# Fitting an antibody Fv to a DUF4286 family protein

A binder at this site has to satisfy several kinds of chemistry at once: the backbone of a strand, tryptophans that invite nonpolar contact, acidic and basic side chains, and glycine-containing loops with little to grip. The target is a DUF4286 family protein from a Betaproteobacteria bacterium. All the structures are computational predictions, and the effects are calculated from their interfaces rather than measured.

Target sequence: MKEPKFFLVVRFWIAPGGAQQVMKWLEGGHIQEVMRQPGFISVRRLKLPEEDATGGWSAHCMLYGIESRAHYEQYLANQQLHAKFSKEREPFATKLRIERFAGEVDFSL

Starting Fv: VH: QVQLQQSDAELVKPGASVKISCKASGYTFNNVYIHWVKQKPEQGLEWIGYIQLEDGLTKYNEKFKGKATLTADKSSSTAYMQLNSLTSEDSAVYFCKMVFKEYWGQGTTLTVSS VL: DIVMTQSQKFMSTSLGNRVSVTCKASQNIDVSLAWFQQKPGQSPKTLIYSASSRHSGVPDRFTGSGSGTDFTLTINNVQSEDLAEYFCQQYEDTSLTFGGGTKLEIK

Structure prediction before any mutation:
Amino acid sequence: MKEPKFFLVVRFWIAPGGAQQVMKWLEGGHIQEVMRQPGFISVRRLKLPEEDATGGWSAHCMLYGIESRAHYEQYLANQQLHAKFSKEREPFATKLRIERFAGEVDFSL
Amino acid sequence: QVQLQQSDAELVKPGASVKISCKASGYTFNNVYIHWVKQKPEQGLEWIGYIQLEDGLTKYNEKFKGKATLTADKSSSTAYMQLNSLTSEDSAVYFCKMVFKEYWGQGTTLTVSS
Amino acid sequence: DIVMTQSQKFMSTSLGNRVSVTCKASQNIDVSLAWFQQKPGQSPKTLIYSASSRHSGVPDRFTGSGSGTDFTLTINNVQSEDLAEYFCQQYEDTSLTFGGGTKLEIK
Repeated sequence: MKEPKFFLVVRFWIAPGGAQQVMKWLEGGHIQEVMRQPGFISVRRLKLPEEDATGGWSAHCMLYGIESRAHYEQYLANQQLHAKFSKEREPFATKLRIERFAGEVDFSL
Repeated sequence: QVQLQQSDAELVKPGASVKISCKASGYTFNNVYIHWVKQKPEQGLEWIGYIQLEDGLTKYNEKFKGKATLTADKSSSTAYMQLNSLTSEDSAVYFCKMVFKEYWGQGTTLTVSS
Repeated sequence: DIVMTQSQKFMSTSLGNRVSVTCKASQNIDVSLAWFQQKPGQSPKTLIYSASSRHSGVPDRFTGSGSGTDFTLTINNVQSEDLAEYFCQQYEDTSLTFGGGTKLEIK
């Protein structure tokens, strides 16, 4: 199995009472569609500690392992895909907040 | 701290247009939604619509379609609301706000007077 | 649209008393409810979000409760600075709606 050389990190927060809806959307197709994109090879979802939660909103993190920076840039450039995802998130506009960052792997054991 | 800073009060004539701004700062989220709300002194609060700052996606209250146009400049984190064909019924205080942690702008007073 | 109803438009009380402002939703909104305080000539100030979470800097004497359709803002030990109008807002739907407001008068 290939080792990822690049990671996309998606921090997200869910309003109280919104977890079932958001998780159903994530697990019921969204994560799978992201993982079908060229160069996406692993995914982990973390439930973050309560101290990372804010205002009663639960805190979570997706870790997407990607083969290379070039694959990540290809993913970012896919405007049609991101427009589709943005539309799908519209029902969660008041219940979901997202912070994204990414980086290249510079050390591995 | 999240801050929502709105543009100054406007005095305009009927039939004109106005563009009100809301500059957002102190947040780290990518999917920031700026909601717009109308308040008249003896009437309640009315939701106008929202715009998502990252992708420009909008949703409008049907009552305000054709009256309000929401736009954004993501490089400056600023949302705009343009109000067209102004009448005295458009005289109000207009707020921008976020739902996450419920932050409000200071309000922009619009007076439409002949 | 989700209709938010505040059945009491006016309330009068004395310093130190406990008052409750009620808000009813036309359908289940779980805990997606916020409370605001607004004084004349000012923007709304957020008191409570997620039905019961106090916003930063809000005194402990303000508490929110309820879920589903029936919500209550309780003000314990009412102070003179609590003279204001109180609104509820739902955000279960992405189209926000507001209660009609409750004006609190202090004698």

Antibody residues carry H: or L: for the heavy or light chain, target residues have no prefix, and numbering is sequential along each chain. Each mutant is made from, and compared with, the template, meaning the best design so far.

## T to R at H:28 and V to I at H:99

The first mutant combines T to R at position H:28 with V to I at position H:99, and predicted affinity increases. In CDR-H1, the threonine's hydrogen bond to E99 gives way to a glancing arginine contact. In CDR-H3, isoleucine rests against T94 as valine does. Charge attraction or extra nonpolar surface may help, but their shares are unknown. This becomes the template.

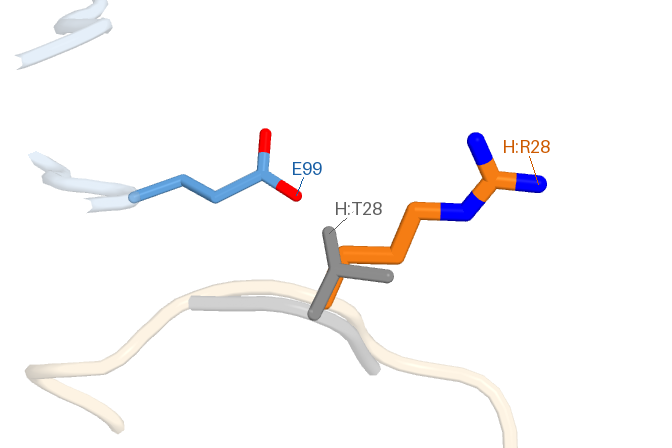
T to R at H:28 beside E99, with the old side chain gray, the new one orange and target residues blue. Here and below, any dashes link polar atoms that lie close in one sampled model; the text follows the consensus of the predictions, so the two can differ.

## Y to E at L:49

Changing Y to E at framework position L:49 is expected to enhance affinity. Glutamate stays against G55 but loses the tyrosine's hydrogen bond to that backbone. The benefit may be indirect, since H:F100 gains contact with W13, H:R28 with E99 and H:N30 with R100, although H:F29 leaves R97. The substitution is kept.

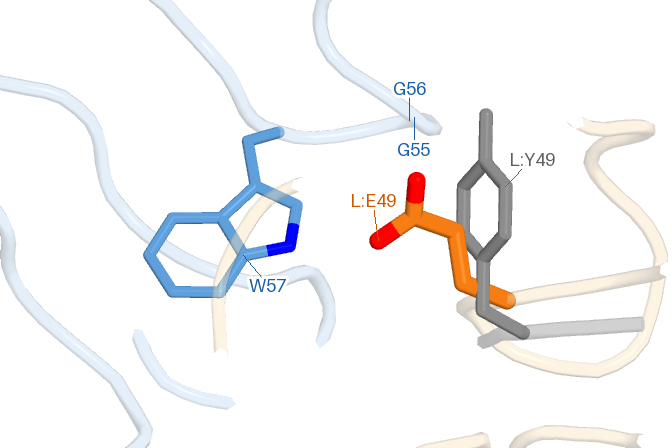
Y to E at L:49, with G55, G56 and W57.

## N to E at H:30 and V to L at H:32

Together, N to E at position H:30 and V to L at position H:32 are predicted to boost binding. Position H:30 keeps its main-chain hydrogen bond with I98 and trades a bond to the R100 backbone for a salt bridge with that arginine. H:L32, like the valine, has no lasting target contact, but might shape CDR-H1: its neighbor H:F29 now meets R97 and E99. Both substitutions carry forward.

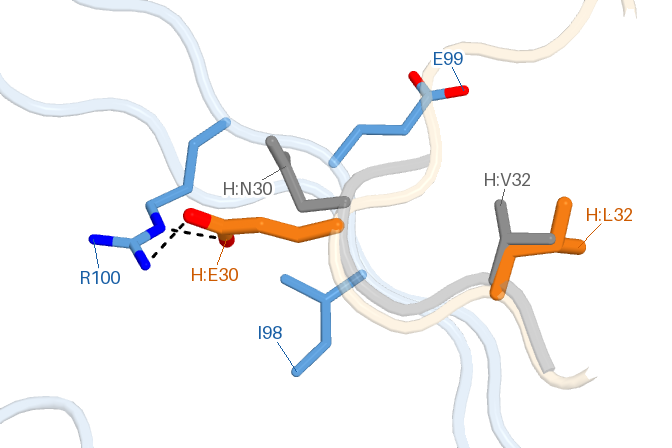
N to E at H:30 and V to L at H:32, with I98, E99 and R100.

## F to G at H:100 and K to R at H:101

Predicted affinity decreases with F to G at position H:100 and K to R at position H:101. The phenylalanine lies against W13, T54, W57 and R97, a patch that glycine scarcely reaches. The arginine forms a salt bridge with D52 but also brings positive charge near R97. Lost packing and repulsion could both contribute.

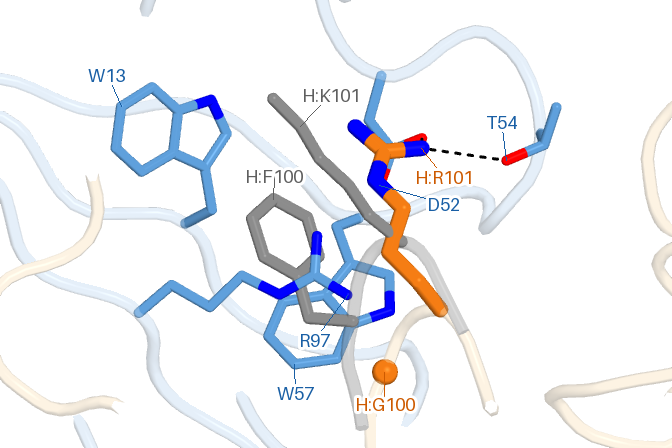
F to G at H:100 and K to R at H:101, with W13, D52, T54, W57 and R97.

## F to Y at H:100

On its own, F to Y at position H:100 is expected to reduce affinity. The ring still meets W13, W57 and R97, but loses T54, and the backbone hydrogen bond from H:I99 to R97 disappears. The patch seems to accommodate an added hydroxyl poorly.

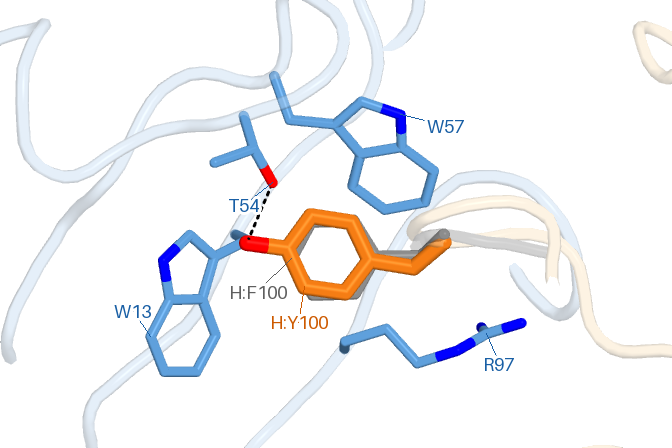
F to Y at H:100, with W13, T54, W57 and R97.

## D to K at H:55

Substituting D to K at position H:55 is predicted to diminish binding. This CDR-H2 aspartate hydrogen-bonds to S86 on a helix, whereas lysine only brushes H82 and S86. That bond apparently matters more than removing a negative charge near E90.

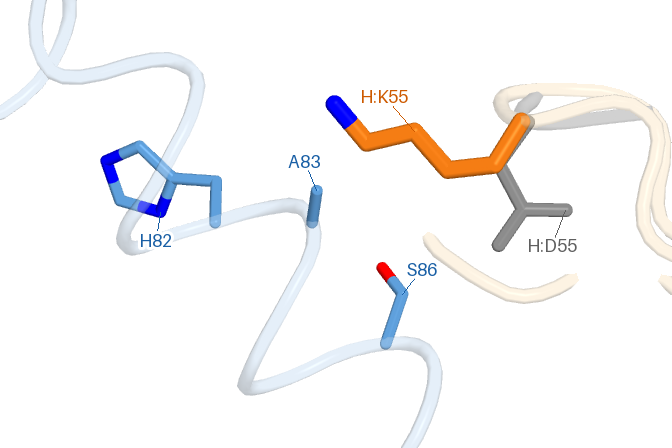
D to K at H:55, with H82, A83 and S86.

## L to K at H:57 and F to E at H:100

With L to K at position H:57 and F to E at position H:100, predicted affinity decreases sharply. Lysine replaces leucine's packing against S86 and E90 with a hydrogen bond and a salt bridge. Glutamate pairs with R97 but gives up W13 and T54. Charges are costly to strip of water, which may be why the new ion pairs fail to repay the lost nonpolar contact.

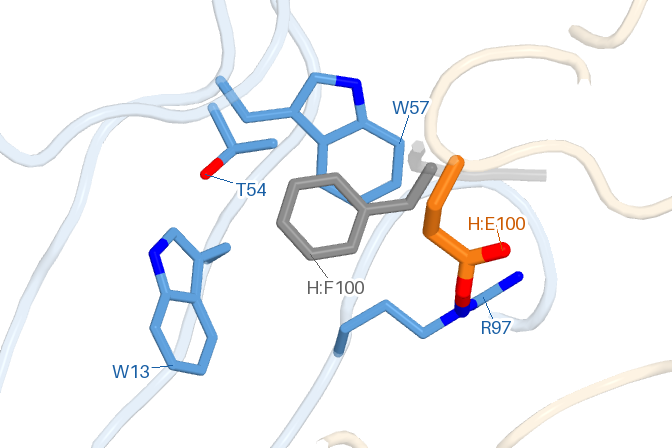
F to E at H:100, with W13, T54, W57 and R97.

## D to S at L:30 and S to F at L:50

The pair D to S at position L:30 and S to F at position L:50 is expected to reduce affinity greatly. Either residue at L:30 only grazes G17. In CDR-L2, phenylalanine spreads over P16, G55, G56 and W57 but cannot make serine's hydrogen bond to the G55 backbone. Its bulk may also shift the Fv, since H:R28 and H:F29 both lose E99.

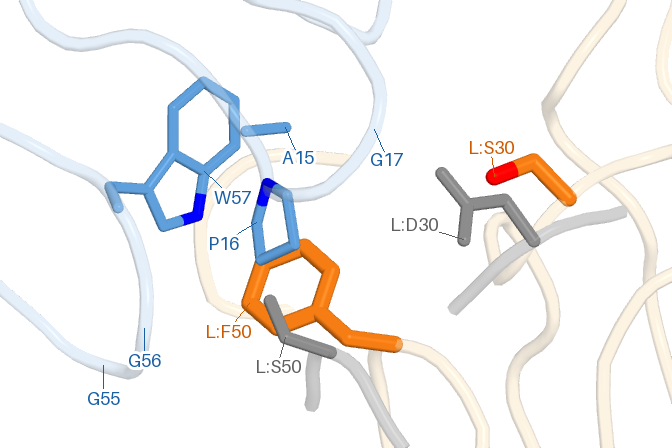
D to S at L:30 and S to F at L:50, with A15, P16, G17, G55, G56 and W57.

## E to W at H:30 and D to H at L:30

Combining E to W at position H:30 with D to H at position L:30 is predicted to diminish binding. Tryptophan keeps the main-chain bond with I98 and lies against R89 and R100, but loses both the I98 packing and the salt bridge. Histidine drops the faint G17 contact. Either substitution could be responsible.

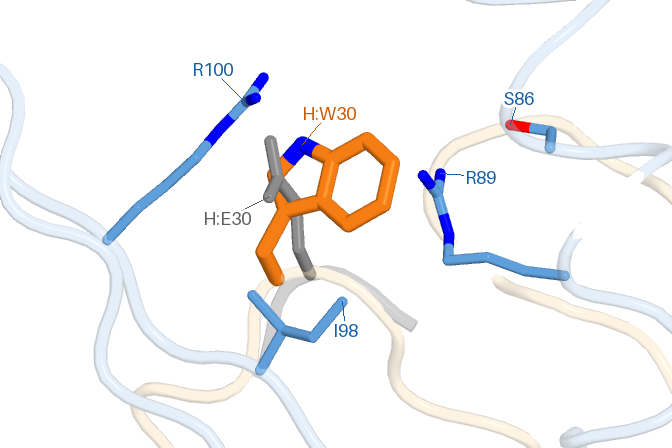
E to W at H:30, with S86, R89, I98 and R100.

## D to T at H:55 and D to Y at L:93

Predicted affinity decreases steeply for D to T at position H:55 with D to Y at position L:93. Threonine, like lysine earlier, fails to keep the S86 hydrogen bond. Position L:93 stays marginal to T94, so the contacts leave the size of the drop unexplained.

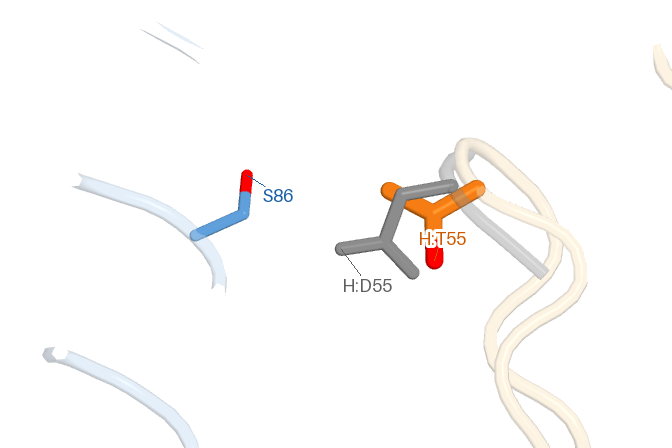
D to T at H:55, with S86.

## Y to F at H:33 and L to P at L:96

A mutant with Y to F at position H:33 and L to P at position L:96 is expected to reduce affinity. Phenylalanine retains A93 but lacks the hydroxyl that bonds to E90. Proline loses a slight touch on T94 and could also constrain CDR-L3, so the hydroxyl is only one candidate.

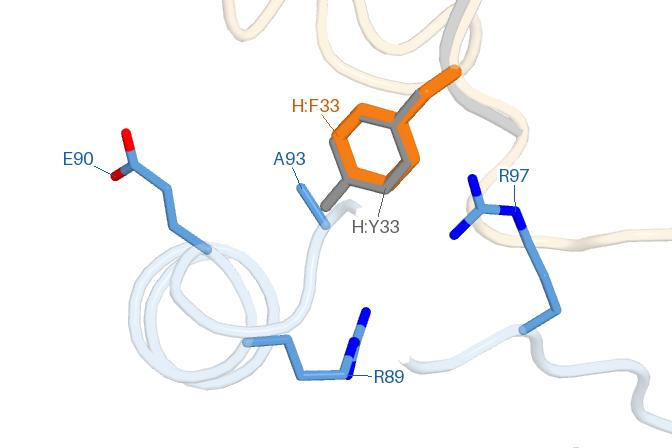
Y to F at H:33, with R89, E90, A93 and R97.

## T to G at L:94

For T to G at position L:94, predicted affinity decreases. This CDR-L3 threonine sits against A93, and glycine has no side chain to do so. H:L57 also loses contact with E90.

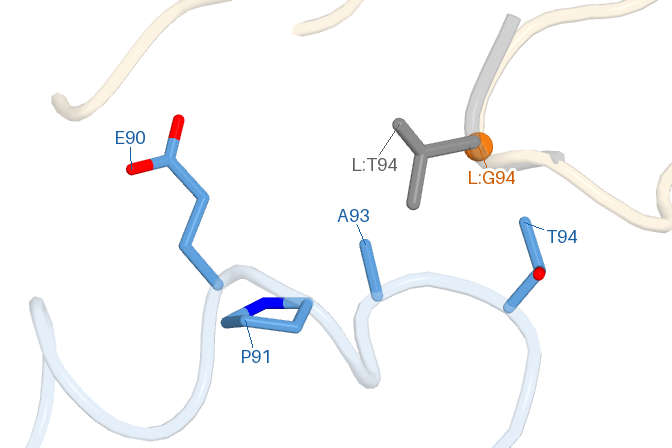
T to G at L:94, with E90, P91, A93 and T94.

## T to F at L:94

Making T to F at position L:94 is predicted to diminish binding. The ring also misses A93, and H:I99 loses the target's T94. Taken with the glycine mutant, this suggests that a compact side chain fits best.

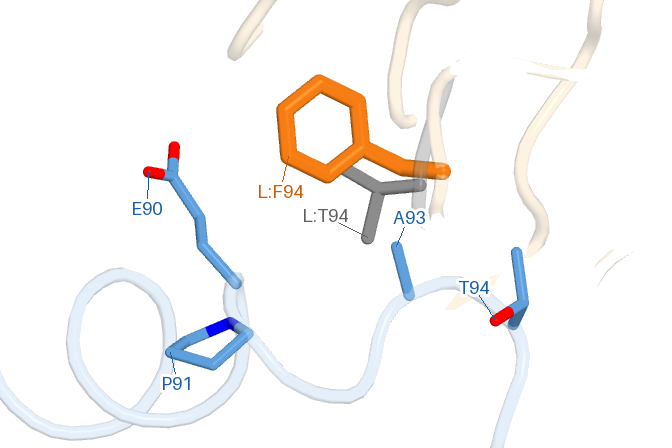
T to F at L:94, with E90, P91, A93 and T94.

## Y to F at L:91

The substitution Y to F at position L:91 is expected to enhance affinity. This CDR-L3 residue hydrogen-bonds to T94 through its backbone, so removing the hydroxyl spares the bond. The ring stays on T94 and now meets K95, perhaps fitting more easily without a polar tip. This is the new template.

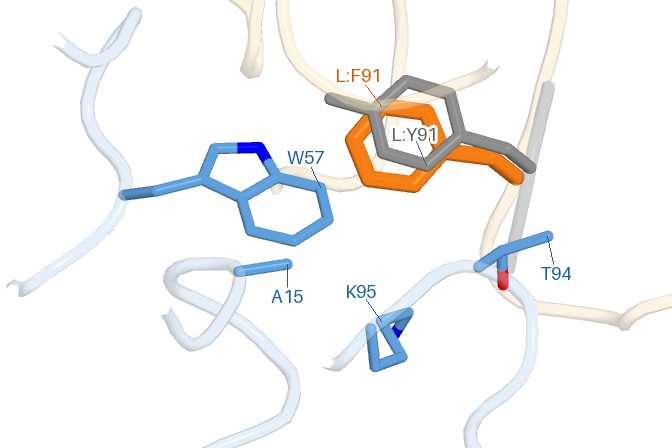
Y to F at L:91, with A15, W57, T94 and K95.

## E to I at H:30 and S to T at L:32

With E to I at position H:30 and S to T at position L:32, predicted affinity increases. Isoleucine gives up the salt bridge but keeps the main-chain bond with I98 and the packing on I98 and R100. Threonine loses serine's hydrogen bond to K95. Isoleucine's preference for extended backbones may help, but the contacts offer no clear explanation. Both are kept.

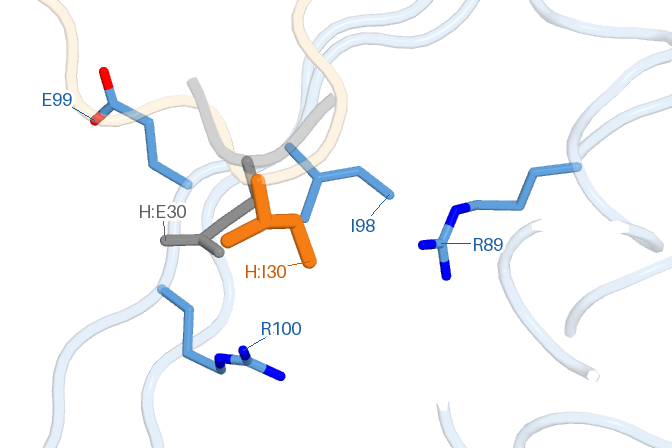
E to I at H:30, with R89, I98, E99 and R100.

## What this target wants

That last mutant is the best overall, with a confidently modelled interface and a large increase in predicted affinity over the start.

Final Fv: VH: QVQLQQSDAELVKPGASVKISCKASGYRFINLYIHWVKQKPEQGLEWIGYIQLEDGLTKYNEKFKGKATLTADKSSSTAYMQLNSLTSEDSAVYFCKMIFKEYWGQGTTLTVSS VL: DIVMTQSQKFMSTSLGNRVSVTCKASQNIDVTLAWFQQKPGQSPKTLIESASSRHSGVPDRFTGSGSGTDFTLTINNVQSEDLAEYFCQQFEDTSLTFGGGTKLEIK

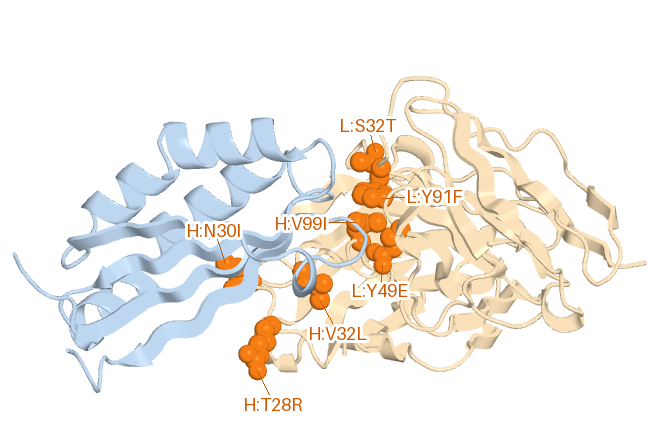
The final complex, with the target pale blue, the binder pale orange and side chains that differ from the start as orange spheres.

The predictions favor CDR-H1 lying along the target strand, with H:30 and H:N31 hydrogen-bonded to the I98 backbone and H:F29 against W13, R97 and E99. Isoleucine suits H:30, where a salt bridge appears dispensable. Phenylalanine is preferred at H:100, against W13, W57 and R97, and at L:91, against T94.

Around the helix, the favored design keeps H:D55 bonded to S86, H:Y33 bonded to E90 and a nonpolar H:L57. The light chain offers compact threonine at L:94 for A93, serine at L:50 for the G55 backbone, and glutamate at L:49.

The predictions argue against a hydroxyl at H:100, lysine at H:55, and glycine or phenylalanine at L:94. Less certainly, because those substitutions come in pairs, they disfavor large rings at H:30 or L:50 and trading nonpolar packing for ion pairs.